# Fitting a helical minibinder to a Nocardia DUF5655 protein

The surface this binder covers is a spread of strands and adjoining loops on a DUF5655 domain-containing protein from Nocardia, with greasy, polar and charged side chains mixed across it. The binder has 65 residues and meets the target mainly through two helices and a loop. The structures and binding changes described here are all computed by a prediction model, and none is measured.

Target sequence: MATTLTESVEARCARYIAENRFLGAEVDNHQQILLRAGSIDTIQMPRLLGELVRQELRRRRLATPTIENHETKFLTFVTRPARRDDPRPVHILSKRFKVQAIRTVQGALIPLPGPADTRRSWLEEPIGTTRPDFDTVVCVVLKAAEALPEVDRS

Starting binder: DFERTLRLLIKLRKEVKKAYKKTGSEEDKAAIKFLKRIIKHQKFEYGFFIDEEKVKAIEKEFVEN

Here is the predicted structure of the unmutated complex.
């Protein structure tokens, strides 16, 4: 029997919950796996900045689940949740958007890679519940942004 | 919640465009370019194919006389 064992979207979602503690992950009516921010947070940025961030996180040996959106070329870094009283709005990671990164709005839906999903994949897969602190990744992003050309104004 | 993020980003883009008309600054120009990219990304992330009417409605909320 030529059976290809393909994980269903529901089975992948269950593994995300059981293995990675992506608590509250659900399959929507379009066969996408969505996670409401709360058990994790994310920081999103274009690939140029994201590759610098990846290099630094790897240098620090901080395993960080990382999603690539194949169409937009944005990278999404998955972190432990920010403190519930964190005062930063979505654009706090941006110095008038020179840094070009945003954080998850509280309660926002985060699409996770899934078997039916051609839009995104793990650039770095989650290993258990291992993920860095939110503030650690913010610091890495701000440092990496210093390595990018700054837009001068006249 | 996706709509909340989208509304915030569109509002910010409008505010930065307004500032750019006054200043001409490259910081504001770069911010507009980034906001355009992140708005496109957010729409793509949530599978908003052709929900252009919703986007148009949100943009109309920020039109000034």
């Amino acid at each position: 029997m030529a059976t290809t064992l393909t994980e269903s979207v529901e089975a992948r979602c269950a593994r995300y919950i059981a293995e990675n503690r992506f608590l509250g992950a659900e399959v929507d009516n379009h066969q996408q796996i969505l996670l409401r921010a709360g058990s994790i947070d994310t920081i999103q940025m274009p690939r140029l900045l994201g590759e610098l961030v990846r290099q630094e996180l790897r240098r620090r040996r901080l395993a960080t689940p990382t999603i690539e959106n194949h169409e937009t070329k944005f990278l999404t870094f998955v972190t432990r949740p920010a403190r519930r009283d964190d005062p930063r709005p979505v654009h706090i990671l941006s110095k008038r958007f020179k840094v070009q990164a945003i954080r998850t709005v509280q309660g926002a839906l985060i699409p996770l890679p899934g078997p039916a999903d051609t839009r995104r994949s793990w650039l770095e897969e989650p290993i258990g519940t291992t993920r860095p602190d939110f503030d650690t990744v913010v610091c890495v992003v701000l440092k990496a942004a210093e390595a990018l050309p700054e837009v001068d104004r006249s | 919640d996706f709509e909340r993020t989208l509304r915030l980003l569109i509002k910010l883009r409008k505010e930065v465009k307004k500032a750019y008309k006054k200043t001409g600054s490259e910081e504001d120009k770069a911010a507009i370019k980034f906001l355009k990219r992140i708005i496109k990304h957010q729409k793509f992330e949530y599978g908003f194919f052709i929900d252009e009417e919703k986007v148009k409605a949100i943009e109309k909320e920020f039109v000034e006389n």

Each step edits the baseline, meaning the best binder found so far.

## The end of the second helix and its neighbours

We begin with arginine 4 to methionine and phenylalanine 44 to proline. Arg4 grazes the target's Val105, while Phe44 rests against its Asn69, Glu71, Thr72 and Arg119. Is predicted binding preserved, improved or reduced? It is sharply reduced, and the model cannot place the binder with confidence. Proline may distort the helix, although the edits are not tested separately.

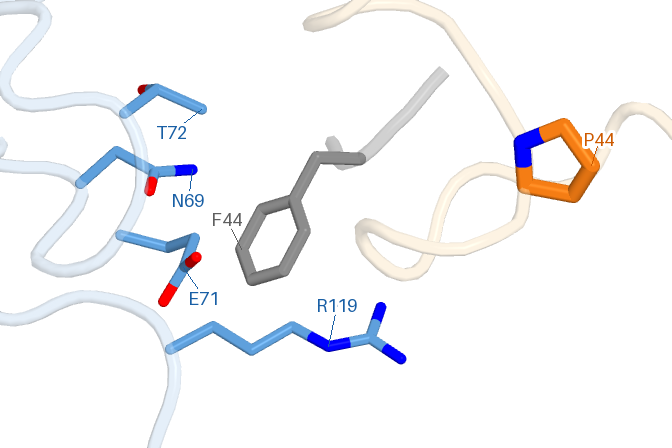
Phenylalanine 44 to proline, overlaid on the earlier pose near the target's Asn69, Glu71, Thr72 and Arg119, with old side chains gray, new ones orange and target residues blue. Throughout, dashed lines are the polar contacts of just the one model drawn; some don't hold up in repeat predictions, and the text doesn't count them.

The binder's His41 hydrogen-bonds to the target's Gln44 and Thr72 and lies against Asn69 and Phe74. Does changing histidine 41 to phenylalanine help? No, predicted binding is far worse, again without a reliable pose. Phenylalanine offers a ring but cannot make those hydrogen bonds, which probably matters here.

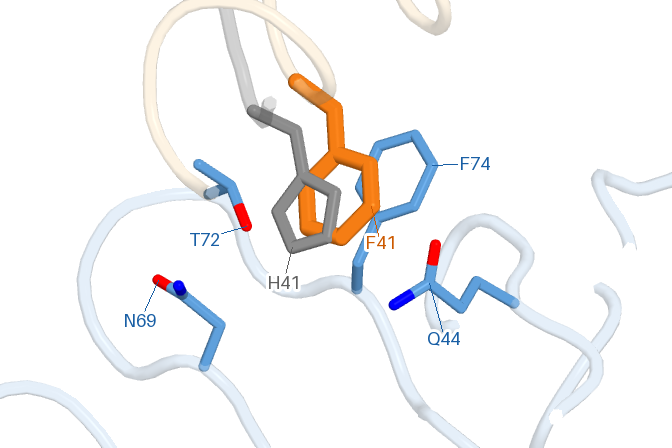
Histidine 41 to phenylalanine, with the target's Gln44, Asn69, Thr72 and Phe74.

Now take phenylalanine 44 to tyrosine and tyrosine 46 to phenylalanine. Phe44 sits on the polar patch around the target's Glu71; Tyr46 touches the target's Leu109 and Pro111 and hydrogen-bonds to the Leu109 backbone. Is this variant a stronger binder? Yes, it is predicted to be stronger, and both edits enter the baseline. Tyr44 keeps the old contacts and adds a backbone hydrogen bond to the target's Arg119, while Phe46 keeps its packing but loses its bond. Either edit could be responsible.

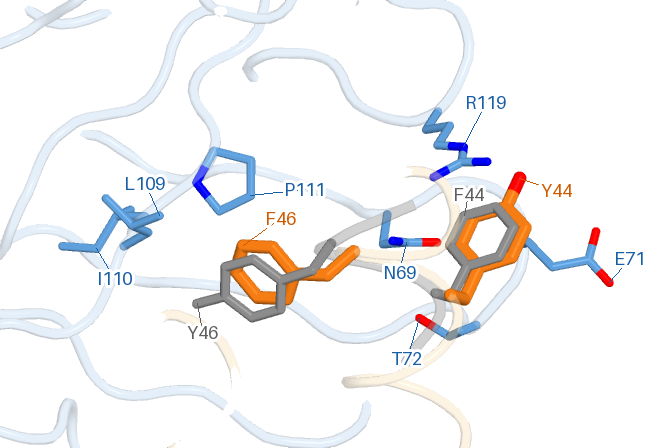
Phenylalanine 44 to tyrosine and tyrosine 46 to phenylalanine, with the target's Asn69, Glu71, Leu109, Pro111 and Arg119.

The next step combines valine 16 to tyrosine, tyrosine 44 to serine and glycine 47 to proline. Val16 and Gly47 only brush the target's Arg96 and Arg119, respectively, and Tyr44 covers the polar patch. What happens to predicted binding? It improves greatly, and all three edits carry forward. Ser44 hydrogen-bonds to the target's Asn69, Glu71 and Arg119, Pro47 leans on Arg119, and Tyr16 reaches Val99. A small hydroxyl side chain plausibly suits this patch, and proline may steady the loop, but the credit belongs to the set.

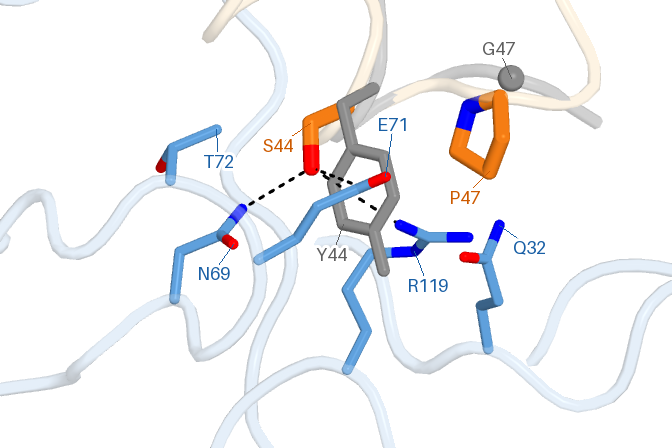
Tyrosine 44 to serine and glycine 47 to proline, with the target's Gln32, Asn69, Glu71, Thr72 and Arg119.

Consider histidine 41 to tyrosine with phenylalanine 46 to tyrosine. His41 bonds to the target's Gln44 and Thr72, and Phe46 lies on its Leu109 and Pro111. Does the pair make the binder bind better? No, the model predicts far worse binding. Tyr46 regains the bond to the target's Leu109 backbone, and Tyr41 keeps Gln44 as a partner but trades Thr72 for Thr76. The longer ring at 41 may fit poorly, though the other edit could contribute.

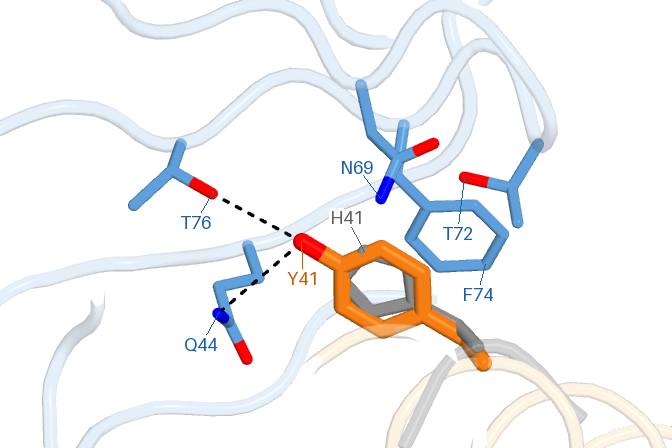
Histidine 41 to tyrosine, with the target's Gln44, Asn69, Thr72, Phe74 and Thr76.

## Around the target's Leu109 and Pro111

The binder's Phe2 rests on the target's Leu109. Is the phenylalanine 2 to histidine variant a stronger binder? No, it is expected to bind about as well, so Phe2 stays. His2 hardly reaches the leucine, suggesting that this contact contributes little.

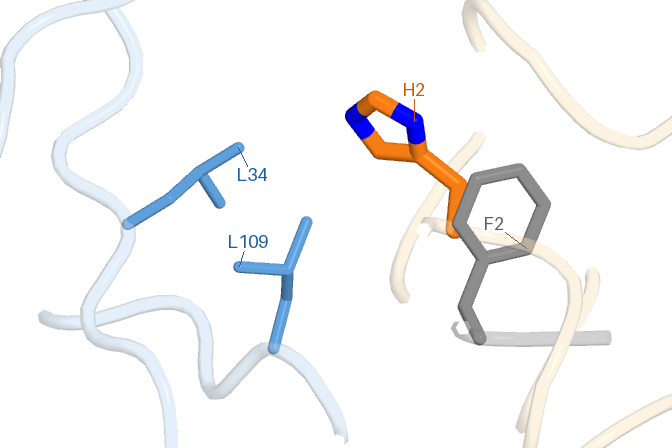
Phenylalanine 2 to histidine, with the target's Leu34 and Leu109.

The binder's Glu45 touches the target's Pro111, hydrogen-bonds to Asn69, and holds Arg120 through a salt bridge and a backbone hydrogen bond. Is binding preserved, improved or reduced by glutamate 45 to lysine? The prediction drops steeply, and no dependable pose emerges. Lysine removes the salt bridge and would put a positive charge beside the arginine, a likely source of repulsion.

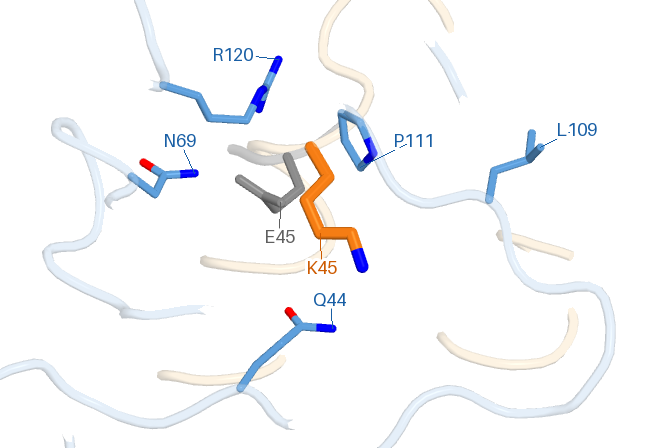
Glutamate 45 to lysine, with the target's Gln44, Asn69, Leu109, Pro111 and Arg120.

## Along the second helix

This step makes alanine 31 to valine, phenylalanine 34 to tyrosine and phenylalanine 46 to tyrosine. Ala31 skims the target's Lys98 and Val99, Phe34 covers its Pro46, Val99 and Gln100, and Phe46 meets its Leu109 and Pro111. Does binding go up? No, it is predicted to be worse. Val31 packs more closely and both tyrosines bond to the target's backbone, yet the binder's Asp1 loses a salt bridge to the target's Arg36, and Tyr16 leaves Val99. Local gains may come at the expense of the overall fit.

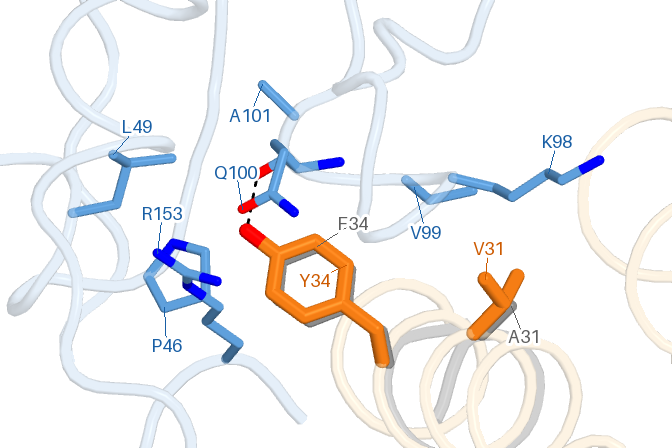
Phenylalanine 34 to tyrosine and alanine 31 to valine, with the target's Pro46, Lys98, Val99 and Gln100.

Next come histidine 41 to aspartate and glutamate 45 to alanine, at the residues that bond to the target's Gln44 and Thr72, and to its Asn69 and Arg120, respectively. Is this a stronger binder? No, it is modelled as much weaker. Asp41 still hydrogen-bonds to the target's Gln44 and Thr72 and adds Asn69, while Ala45 has only a backbone bond to Gln32. Losing the ring, the salt bridge or both could explain the fall.

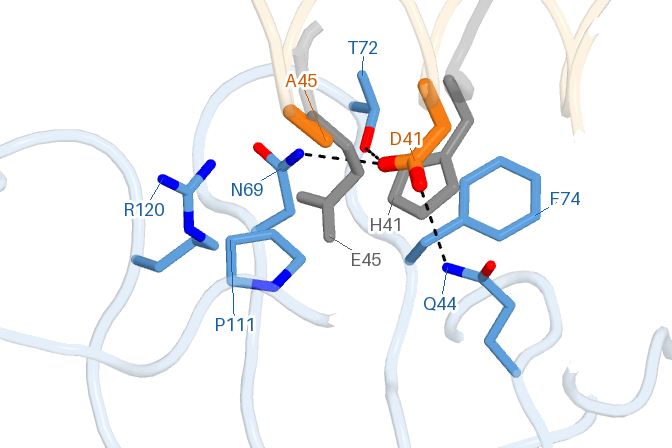
Histidine 41 to aspartate and glutamate 45 to alanine, with the target's Gln44, Asn69, Thr72, Phe74 and Arg120.

The binder's Phe34 lies over the target's Pro46, Val99 and Gln100, and Phe48 over its His30 and Gln32. How does binding respond to phenylalanine 34 to aspartate with phenylalanine 48 to lysine? It is reduced in the prediction. Asp34 shifts to the target's Lys98 and Val99, bonding to the valine's backbone, and Lys48 keeps only His30. Charged side chains probably replace the packing of these rings poorly, though their shares cannot be separated.

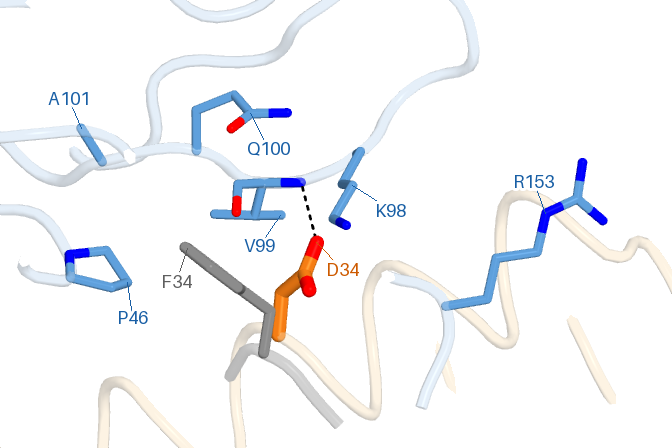
Phenylalanine 34 to aspartate, with the target's Pro46, Lys98, Val99 and Gln100.

The binder's Ile38 sits against the target's Phe74 and Ile102. Does isoleucine 38 to alanine make it bind better? Yes, predicted binding goes up, and Ala38 joins the baseline. Alanine touches only Ile102, but the binder's Phe34 now reaches that residue too, and Arg37 meets the target's Phe74. The smaller side chain seems to let its neighbours settle onto the surface.

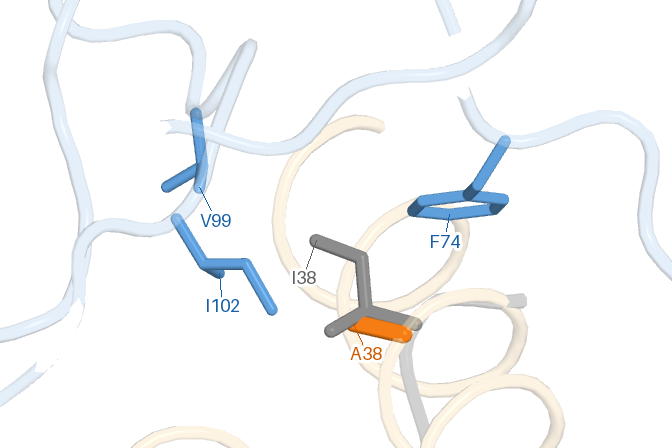
Isoleucine 38 to alanine, with the target's Phe74, Val99 and Ile102.

## Across both helices

On the first helix, Tyr16 contacts the target's Val99. Is the tyrosine 16 to histidine variant stronger? No, the model has it binding about as well, and Tyr16 remains. His16 merely grazes the target's His91, so the valine contact appears dispensable.

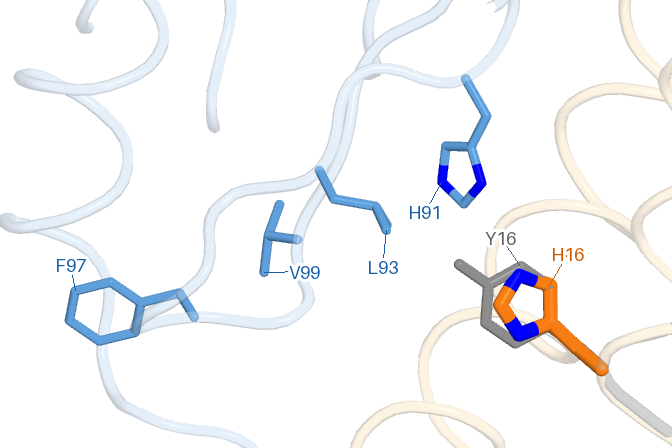
Tyrosine 16 to histidine, with the target's His91, Leu93, Phe97 and Val99.

Back on the second helix, His41 still bridges the target's Gln44 and Thr72. Is binding preserved, improved or reduced following histidine 41 to isoleucine? It is predicted to be greatly reduced. Ile41 touches the target's Thr72 and Phe74 without hydrogen bonds, and the binder's Ser44 and Glu45 lose links to the target's Arg119 and Arg120. Taken with the other substitutions, this suggests that the site needs histidine's particular combination of shape and polarity.

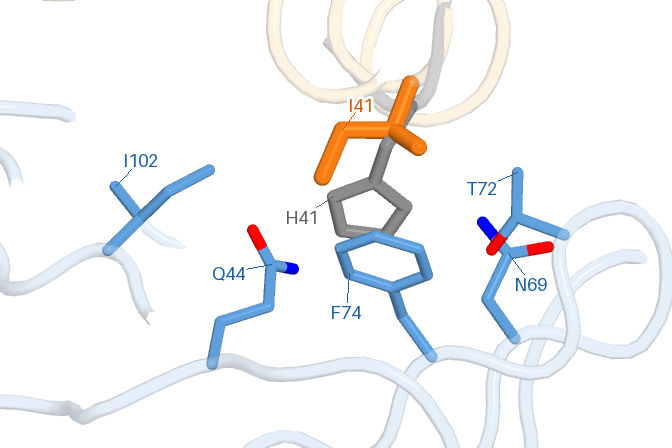
Histidine 41 to isoleucine, with the target's Gln44, Asn69, Thr72, Phe74 and Ile102.

Now try arginine 4 to asparagine with glutamine 42 to tryptophan. Arg4 lies on the target's Val105 and bonds to the Gln106 backbone, while Gln42 lightly touches its Gln44 and Ile102. Does this help? No, computed binding is worse. Asn4 scarcely meets Val105, Trp42 finds only glancing contacts, and the binder's Phe2 loses the target's Leu34 and Leu109. The bulky tryptophan may crowd this corner, but its effect is not isolated.

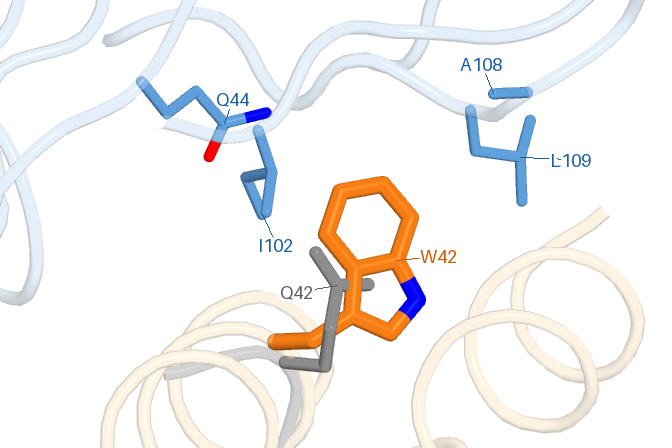
Glutamine 42 to tryptophan, with the target's Gln44, Ile102, Ala108 and Leu109.

The binder's Lys33 has no lasting contact with the target. Is the lysine 33 to isoleucine variant a stronger binder? No, its predicted binding is about the same, and the edit is left out. Isoleucine finds no steady partner either, which probably explains the indifference.

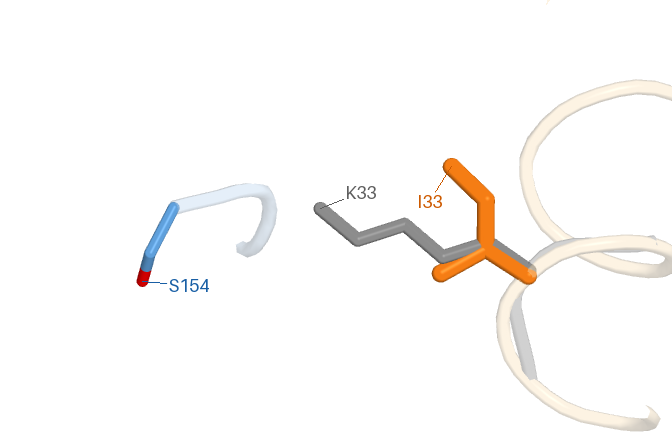
Lysine 33 to isoleucine, with the target's Ser154.

## Beside the target's Val105

The binder's Arg4 contacts the target's Val105 and the Gln106 backbone. What does arginine 4 to histidine do to binding? The model finds it roughly preserved, and the baseline stands. His4 loses the hydrogen bond and only brushes the valine, so neither contact looks essential.

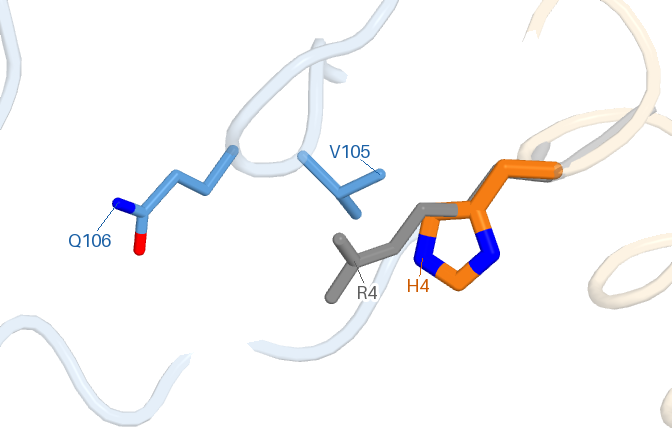
Arginine 4 to histidine, with the target's Val105 and Gln106.

Starting from those same contacts, does arginine 4 to glutamine make the binder bind better? No, predicted binding stays about the same, and Arg4 is retained. Gln4 packs against the target's Val105 without the backbone bond, again suggesting a tolerant position.

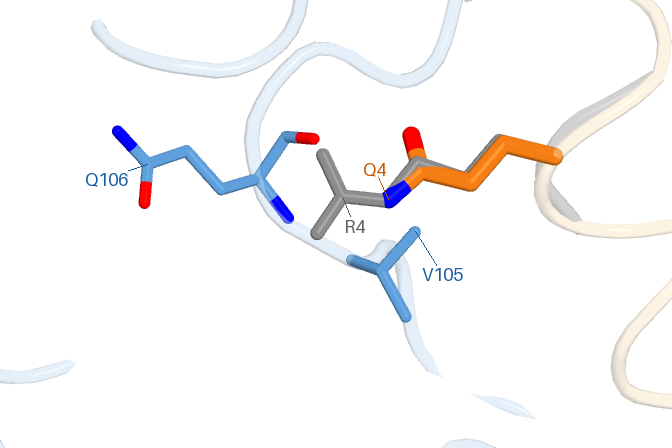
Arginine 4 to glutamine, with the target's Val105 and Gln106.

## The whole interface

The best design carries Tyr16, Ala38, Ser44, Phe46 and Pro47. Its modelled interface is confident, and it is predicted to bind far better than the starting binder.

Best binder: DFERTLRLLIKLRKEYKKAYKKTGSEEDKAAIKFLKRAIKHQKSEFPFFIDEEKVKAIEKEFVEN

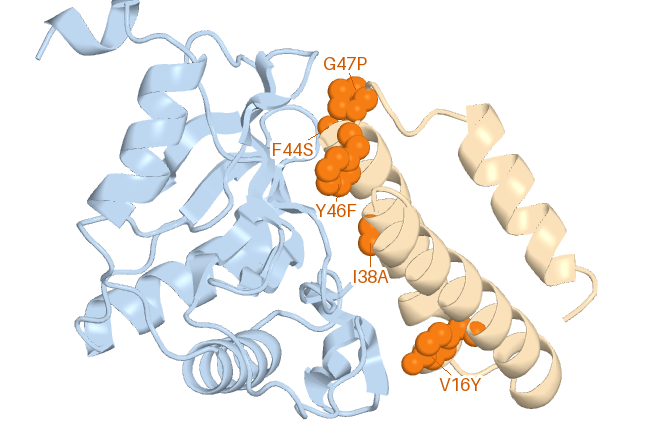
The whole final complex, with the target pale blue, the binder pale orange and side chains that differ from the start shown as orange spheres.

The predictions favor a precise polar cluster at the end of the binder's second helix: histidine at 41 for the target's Gln44 and Thr72, and glutamate at 45 for its Asn69 and Arg120. Serine at 44 and proline at 47 meet the target's Arg119, although their support comes from a combined step.

Alongside that cluster, the favored design has a small alanine at 38 facing the target's Ile102, and phenylalanines at 34, 46 and 48, facing its Val99, Leu109 and His30, respectively. The evidence for these rings also comes from combined edits. Binder positions 2, 4, 16 and 33 tolerate the single substitutions tried.

The clearest things to avoid are replacing His41, putting a positive charge at 45 and adding bulk at 38. With less certainty, the predictions also discourage proline at 44, tryptophan at 42, and charged residues in place of the rings at 34 and 48.